Engineer: A phenylalanine on a loop stands out in a mostly helical site on our target, a bacterial DUF86 domain-containing protein.

The target reads: MYDTAVLIDRLTSALEALERIPRRFAGIESPDDFHAGNDGIDRMDAICMILIAVGEEFKQIDRKTGGNLLERYPNVEWQGVKGVRNVLAHGYFDVDVEELYSICKNDIPVLIETVKTMVKDLKDGTAP

The starting binder, with two helices, reads: SIEEYEETAEILLQIFERQRRVFAERLEGDGGLSDDELEFYAEFFEEFFVNFGKALRRIEEERQ

The two are predicted to dock like this:
Amino acid sequence: MYDTAVLIDRLTSALEALERIPRRFAGIESPDDFHAGNDGIDRMDAICMILIAVGEEFKQIDRKTGGNLLERYPNVEWQGVKGVRNVLAHGYFDVDVEELYSICKNDIPVLIETVKTMVKDLKDGTAP
Amino acid sequence: SIEEYEETAEILLQIFERQRRVFAERLEGDGGLSDDELEFYAEFFEEFFVNFGKALRRIEEERQ
């Protein structure tokens, strides 16, 4: 069985990374703003790096927990989280800004709250 | 899989290279970098090296 303290540490680190996304997304009002000068590009690249890293982390967490943790929080589409790299870009890095905008606006708030709940549940010993 | 970790490392390198160019352009600009810009790039490059390092370690672990 995967060590709960290690799991909490990994989820807390993922949460800290995810929480940087709203700060980077602030002021982006349309997908095209990610192409608007160096500031738009900075935000796009920072957010994409975070999403890719978090996706890989959740692949590891899912594998090491035997699929038993993530399935308990079905309000998140975990296959989308784990596969985010494929949604954003393939090979040469050319970001789908329509998808990136939708992820930042619609999906990230739910994911952040869900991961907060996961950490709390694990610390309380009440994880579903 | 090794292939997935290699793909992640490649994408991270492409993101890094674009940001290296943007950073260099801003260093050449009037007034240099603001404190907020310095903090952004410090955070960005630190995060890159952490995640790139993770990808490389995962590749090495899969080979053994």

Analyst: That is the target's F93, which meets the binder's first helix. Every structure and binding outcome here is a computed prediction, not a measurement.

Engineer: The binder's E43, in the second helix, forms salt bridges with target R23 and R24. What happens with E43→S?

Analyst: Predicted binding deteriorates sharply. Serine only grazes R24, probably being too short and lacking the charge to hold those arginines. The starting design remains the incumbent.

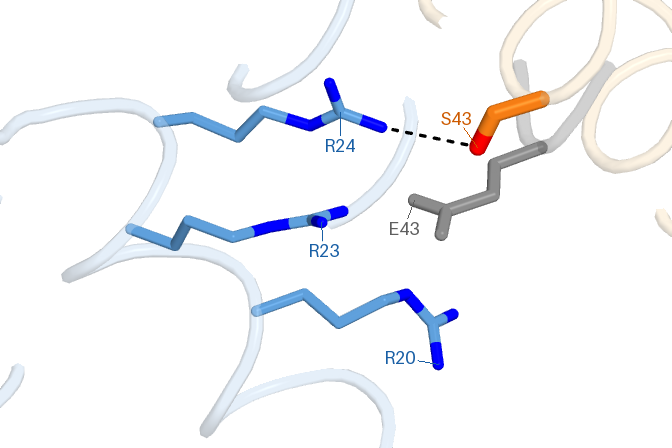
E43→S beside target R20, R23 and R24, with the old side chain gray, the new one orange and target residues blue. Throughout, dashed lines are the polar contacts of just the one model drawn; a bond that most other predictions lack is treated as absent in the text.

Engineer: R58, in the same helix, pairs with target E57 and touches Q60, but lies near the positive R10. Is R58→D stronger or weaker?

Analyst: Stronger, in the model, and it becomes the incumbent. Aspartate hydrogen-bonds to Q60, and relief of the repulsion from R10 likely outweighs the lost bridge.

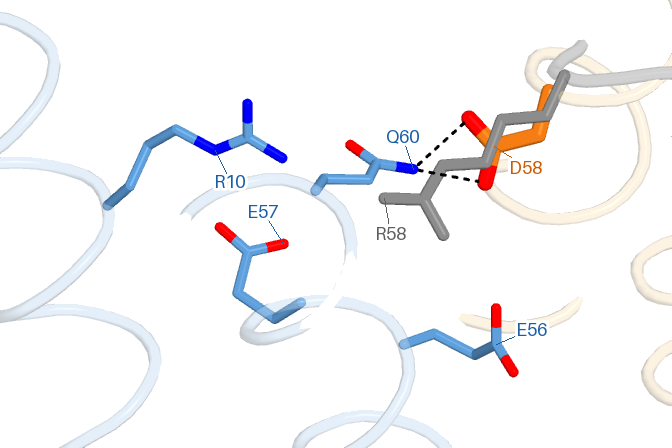
R58→D with target R10, E56, E57 and Q60.

Engineer: First-helix V22 rests on target N38, while second-helix N51 brushes target M49 and A53. How would you call V22→R/N51→R?

Analyst: Stronger by prediction, so both carry forward. R22 bridges to target D42, bonds to the backbone of N38 and touches I41, while R51 lies against A53. The new polar links plausibly help, though neither replacement is isolated.

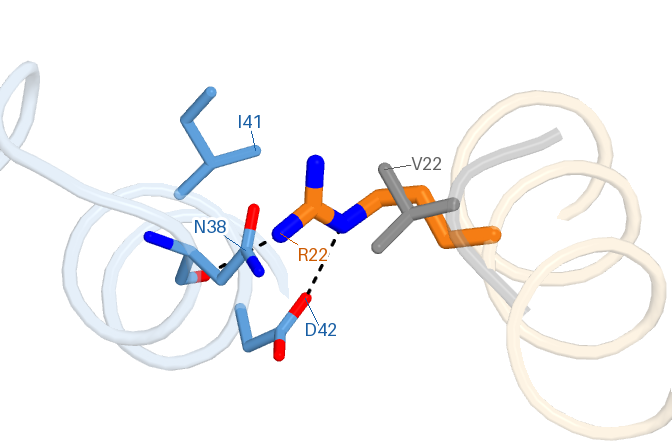
V22→R with target N38, I41 and D42.

Engineer: R18, in the first helix, bridges to target D45 and leans on I41. What does R18→E do?

Analyst: Expected binding falls steeply. Glutamate touches target F93 but loses the bridge, and the binder's Q19 loses its side-chain bonds to D42 and D45. This acidic patch seems to need a positive partner here.

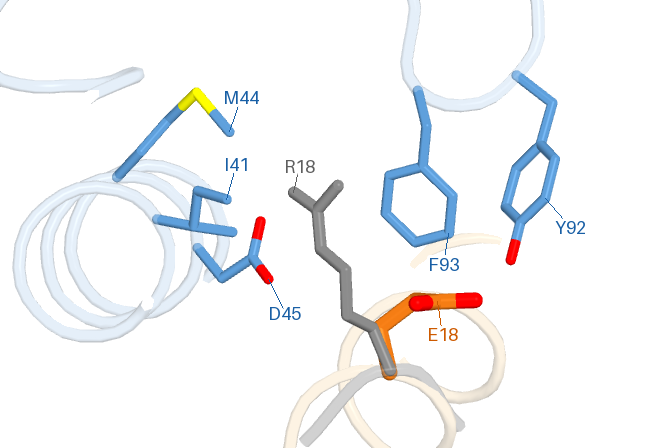
R18→E with target I41, D45, Y92 and F93.

Engineer: Is R18→I/Y41→N/F48→W stronger or weaker? Besides R18's bridge, it alters the binder's Y41, which skims target D42, and F48, which touches target M49.

Analyst: Far weaker, as modelled. No reliable bound arrangement emerges, so the new contacts are unknown. Losing R18 is a suspect, but the other replacements may contribute.

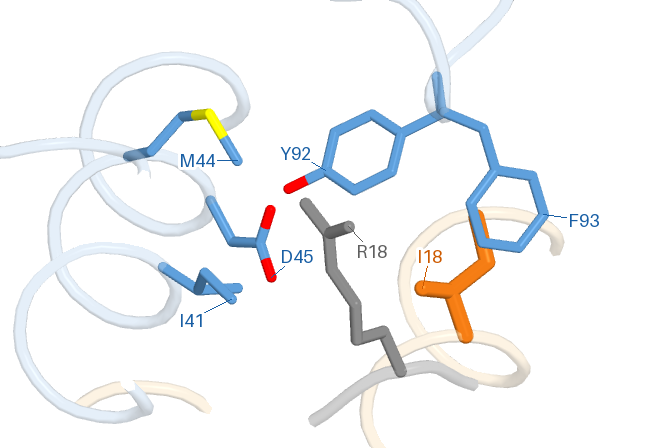
R18→I with target I41, M44, D45 and F93.

Engineer: Second-helix E47 bridges to target R20 and touches M49 and I50. Your call on Y41→E/E47→M, again altering that marginal tyrosine?

Analyst: Much weaker, the prediction says. The binder's E41 finds no lasting partner, and M47 contacts target A17 and M49 without the bridge. Greasy contact may be a poor substitute for pairing with R20.

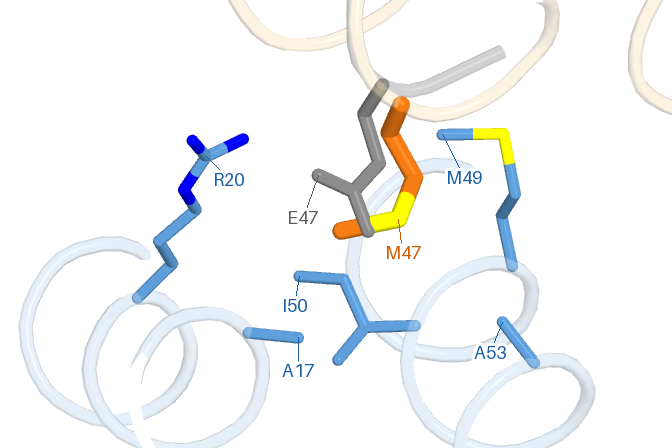
E47→M with target A17, R20, M49 and I50.

Engineer: The binder's Q19 hydrogen-bonds to target D42 and D45, and E43 now pairs with target R20, R23 and R24. What follows from Q19→H/E43→K?

Analyst: Computed binding deteriorates badly, with no trustworthy placement of the binder. Lysine would face three arginines, and histidine may not reproduce glutamine's bonds.

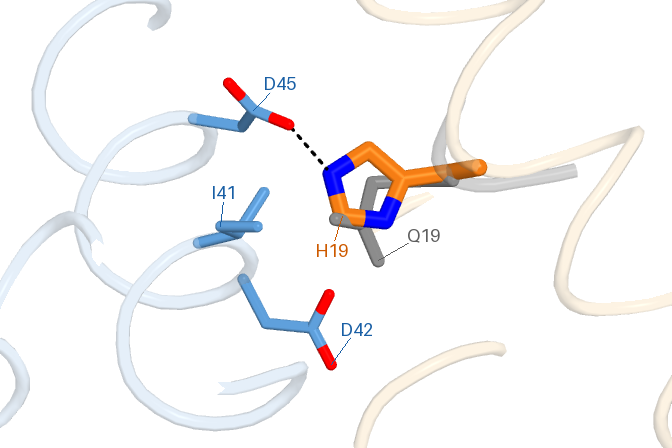
Q19→H with target I41, D42 and D45.

Engineer: First-helix I11 touches target R85, R22 holds N38 and D42, and R51 touches A53. Is I11→L/R22→I/R51→L stronger or weaker?

Analyst: Predicted weaker. L11 reaches target I52, A89 and F93 too, and L51 adds M49, but I22 keeps only packing on N38 and I41. The extra hydrophobic contact apparently cannot repay the lost polar links.

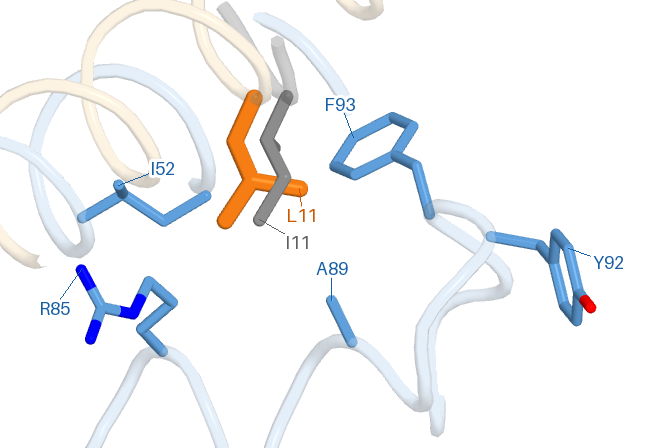
I11→L with target I52, R85, A89 and F93.

Engineer: First-helix Y5 hydrogen-bonds to target Q60, I11 still meets R85, and second-helix K54 grazes target R10 and E57. How would you rate Y5→L/I11→L/K54→R?

Analyst: Stronger in the model, making this mutant the incumbent. L5 lies against target E56 and Q60, L11 against R85 and Y92, and R54 against E57 and R10, despite the latter's like charge. The binder's E62 also gains a bridge to target R63. Closer packing may explain it, but the credit is shared.

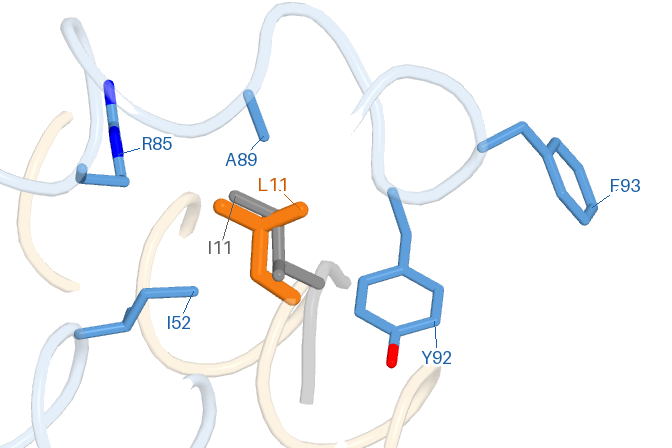
I11→L with target I52, R85, Y92 and F93.

Engineer: First-helix T8 hydrogen-bonds to target E56, while R18 and E47 bridge to target D45 and R20. What happens with T8→V/R18→Q/E47→L?

Analyst: Predicted binding drops heavily, and no convincing complex forms. Removing polar links from both helices at once is the likely cause.

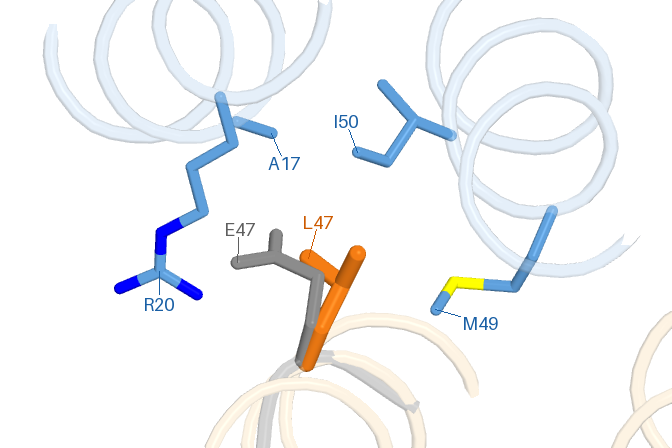
E47→L, laid onto the earlier design's pose, with target A17, R20, M49 and I50.

Engineer: R51 now bonds to target S13, bridges to E57 and touches A17 and A53. Second-helix F44 covers target D45, A46 and M49, and R18 keeps its bridge. Is R18→Q/F44→W/R51→E stronger or weaker?

Analyst: Far weaker, by prediction. Q18 touches target F93, W44 keeps A46 and M49, and E51 merely rests on M49 and A53. Both arginines' salt bridges vanish, which probably matters most.

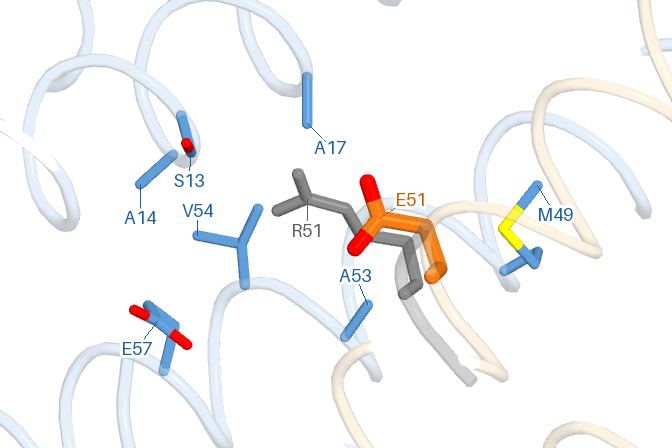
R51→E with target S13, M49, A53 and E57.

Engineer: And your call on L5→N/R51→K? The leucine touches target E56 and Q60, and the arginine links S13 and E57.

Analyst: Much weaker, as computed. N5 hardly reaches E56, and K51 keeps only A53. Charge alone seems insufficient at 51, where arginine's broad tip can serve several partners, though N5 may share the blame.

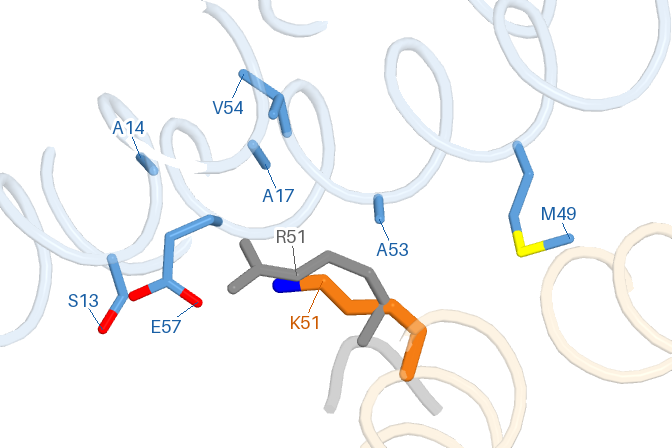
R51→K with target S13, A17, A53 and E57.

Engineer: First-helix L12 sits on target M49 and A53. What comes of L12→R/E43→D/R51→I, which also alters the residues bridging to the target's arginine cluster and E57?

Analyst: Expected binding deteriorates. R12 only skims target I52, A53 and E56, D43 scarcely meets R24, and I51 lies on M49 and A53 without polar bonds. Aspartate looks too short at 43, and arginine ill suited to the hydrophobic patch at 12.

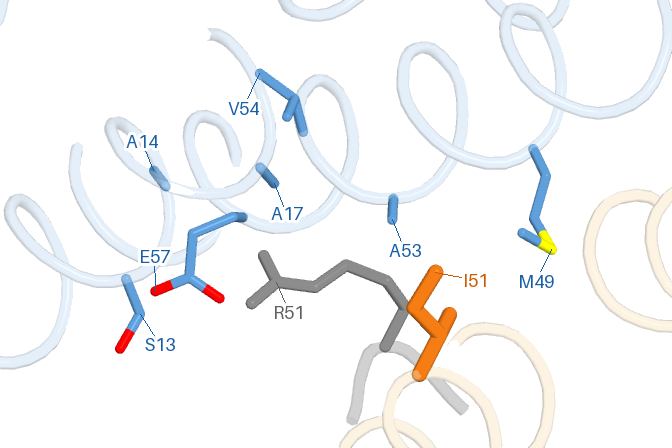
R51→I with target S13, M49, A53 and E57.

Engineer: E43 and E47 hold the target's arginines, with F44 on A46 and M49 between them. Is E43→Y/F44→V/E47→D stronger or weaker?

Analyst: Weaker, in the model. D47 bridges to target R20 and R24, but Y43 only leans on R20, and V44 loses M49. One acid probably cannot replace both the glutamate's bridges at 43 and the ring's packing.

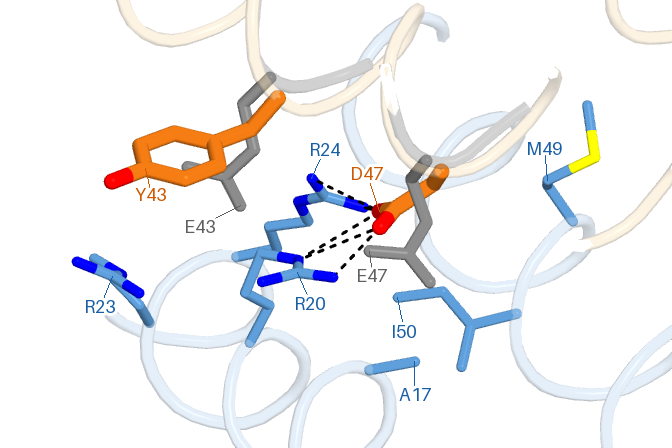
E47→D and E43→Y with target R20, R23, R24 and M49.

Engineer: L5 touches target E56 and Q60, first-helix Q14 touches target Y92, and the binder's F49 has no consistent partner. How would you call L5→E/Q14→E/F49→G?

Analyst: Predicted stronger, and it takes over as incumbent. E5 hydrogen-bonds to target Q60, despite the nearby negative E56, and E14 to the backbone of F93. Those bonds may help, but the contacts reveal no role for G49, which stays clear of the target.

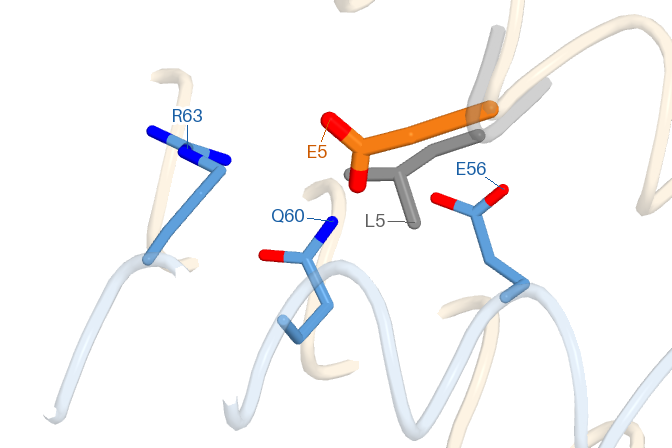
L5→E with target E56, Q60 and R63.

Engineer: The binder's D58 now bridges to target R10 and touches Q60. What does D58→R do?

Analyst: Modelled binding deteriorates. Arginine pairs with target E57 and keeps Q60 but gives up R10. Both directions of this swap suggest that R10 prefers an acidic neighbor.

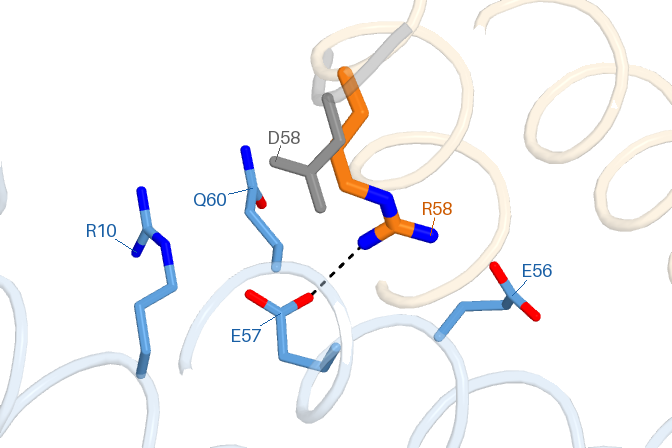
D58→R with target R10, E56, E57 and Q60.

Engineer: Is E43→S/R51→V/D58→R stronger or weaker? Those residues bridge to the target's arginine cluster, E57 and R10, respectively.

Analyst: Weaker, by prediction. S43 hydrogen-bonds to target R24, V51 touches A53, and R58 lies against E56 and Q60. None retains a salt bridge, which likely explains the loss.

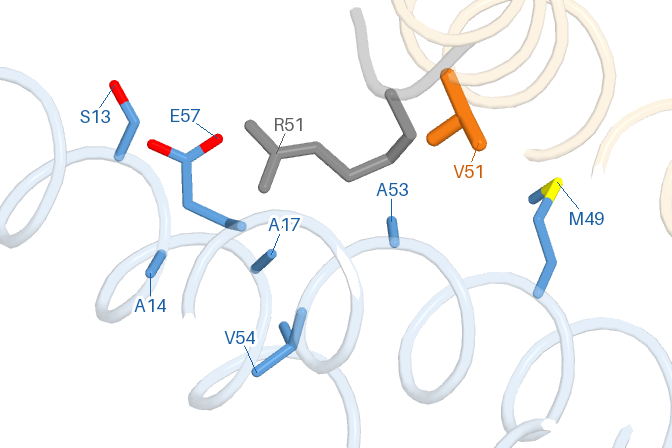
R51→V with target S13, A17, A53 and E57.

Engineer: Which design comes out best overall?

Analyst: The incumbent, carrying Y5→E/I11→L/Q14→E/V22→R/F49→G/N51→R/K54→R/R58→D. It is predicted to bind far better than the start, with a confidently modelled interface.

Its sequence is: SIEEEEETAELLLEIFERQRRRFAERLEGDGGLSDDELEFYAEFFEEFGVRFGRALRDIEEERQ

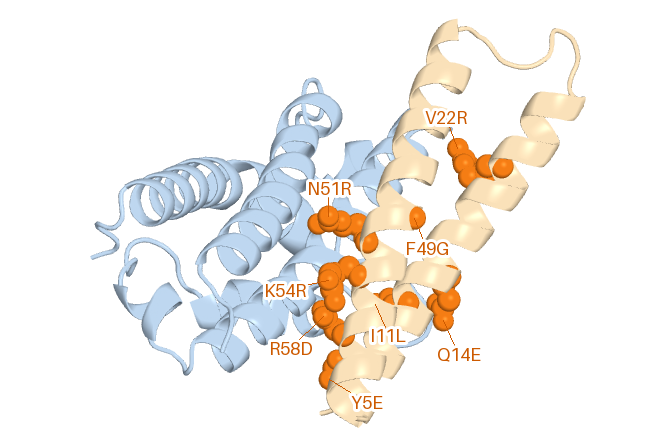
The final complex, with the target pale blue, the binder pale orange and side chains that differ from the start as orange spheres.

Engineer: So what does this target want from a binder?

Analyst: The predictions favor a hydrophobic center surrounded by matched charges. The binder's L11, L12, I15, F44 and F48 cover the area around target M49, I52 and F93. On the first helix, R18, Q19 and R22 serve target D42 and D45. On the second, glutamates at 43 and 47 face the target's R20, R23 and R24 cluster, arginine at 51 links S13 and E57, and aspartate at 58 meets R10.

The evidence is clearest at 18, 43 and 58, where single replacements matter, while the rest comes from combined changes or contacts alone. The predictions discourage reversing these charges, shortening the side chains that reach them, or trading salt bridges for hydrophobic contact.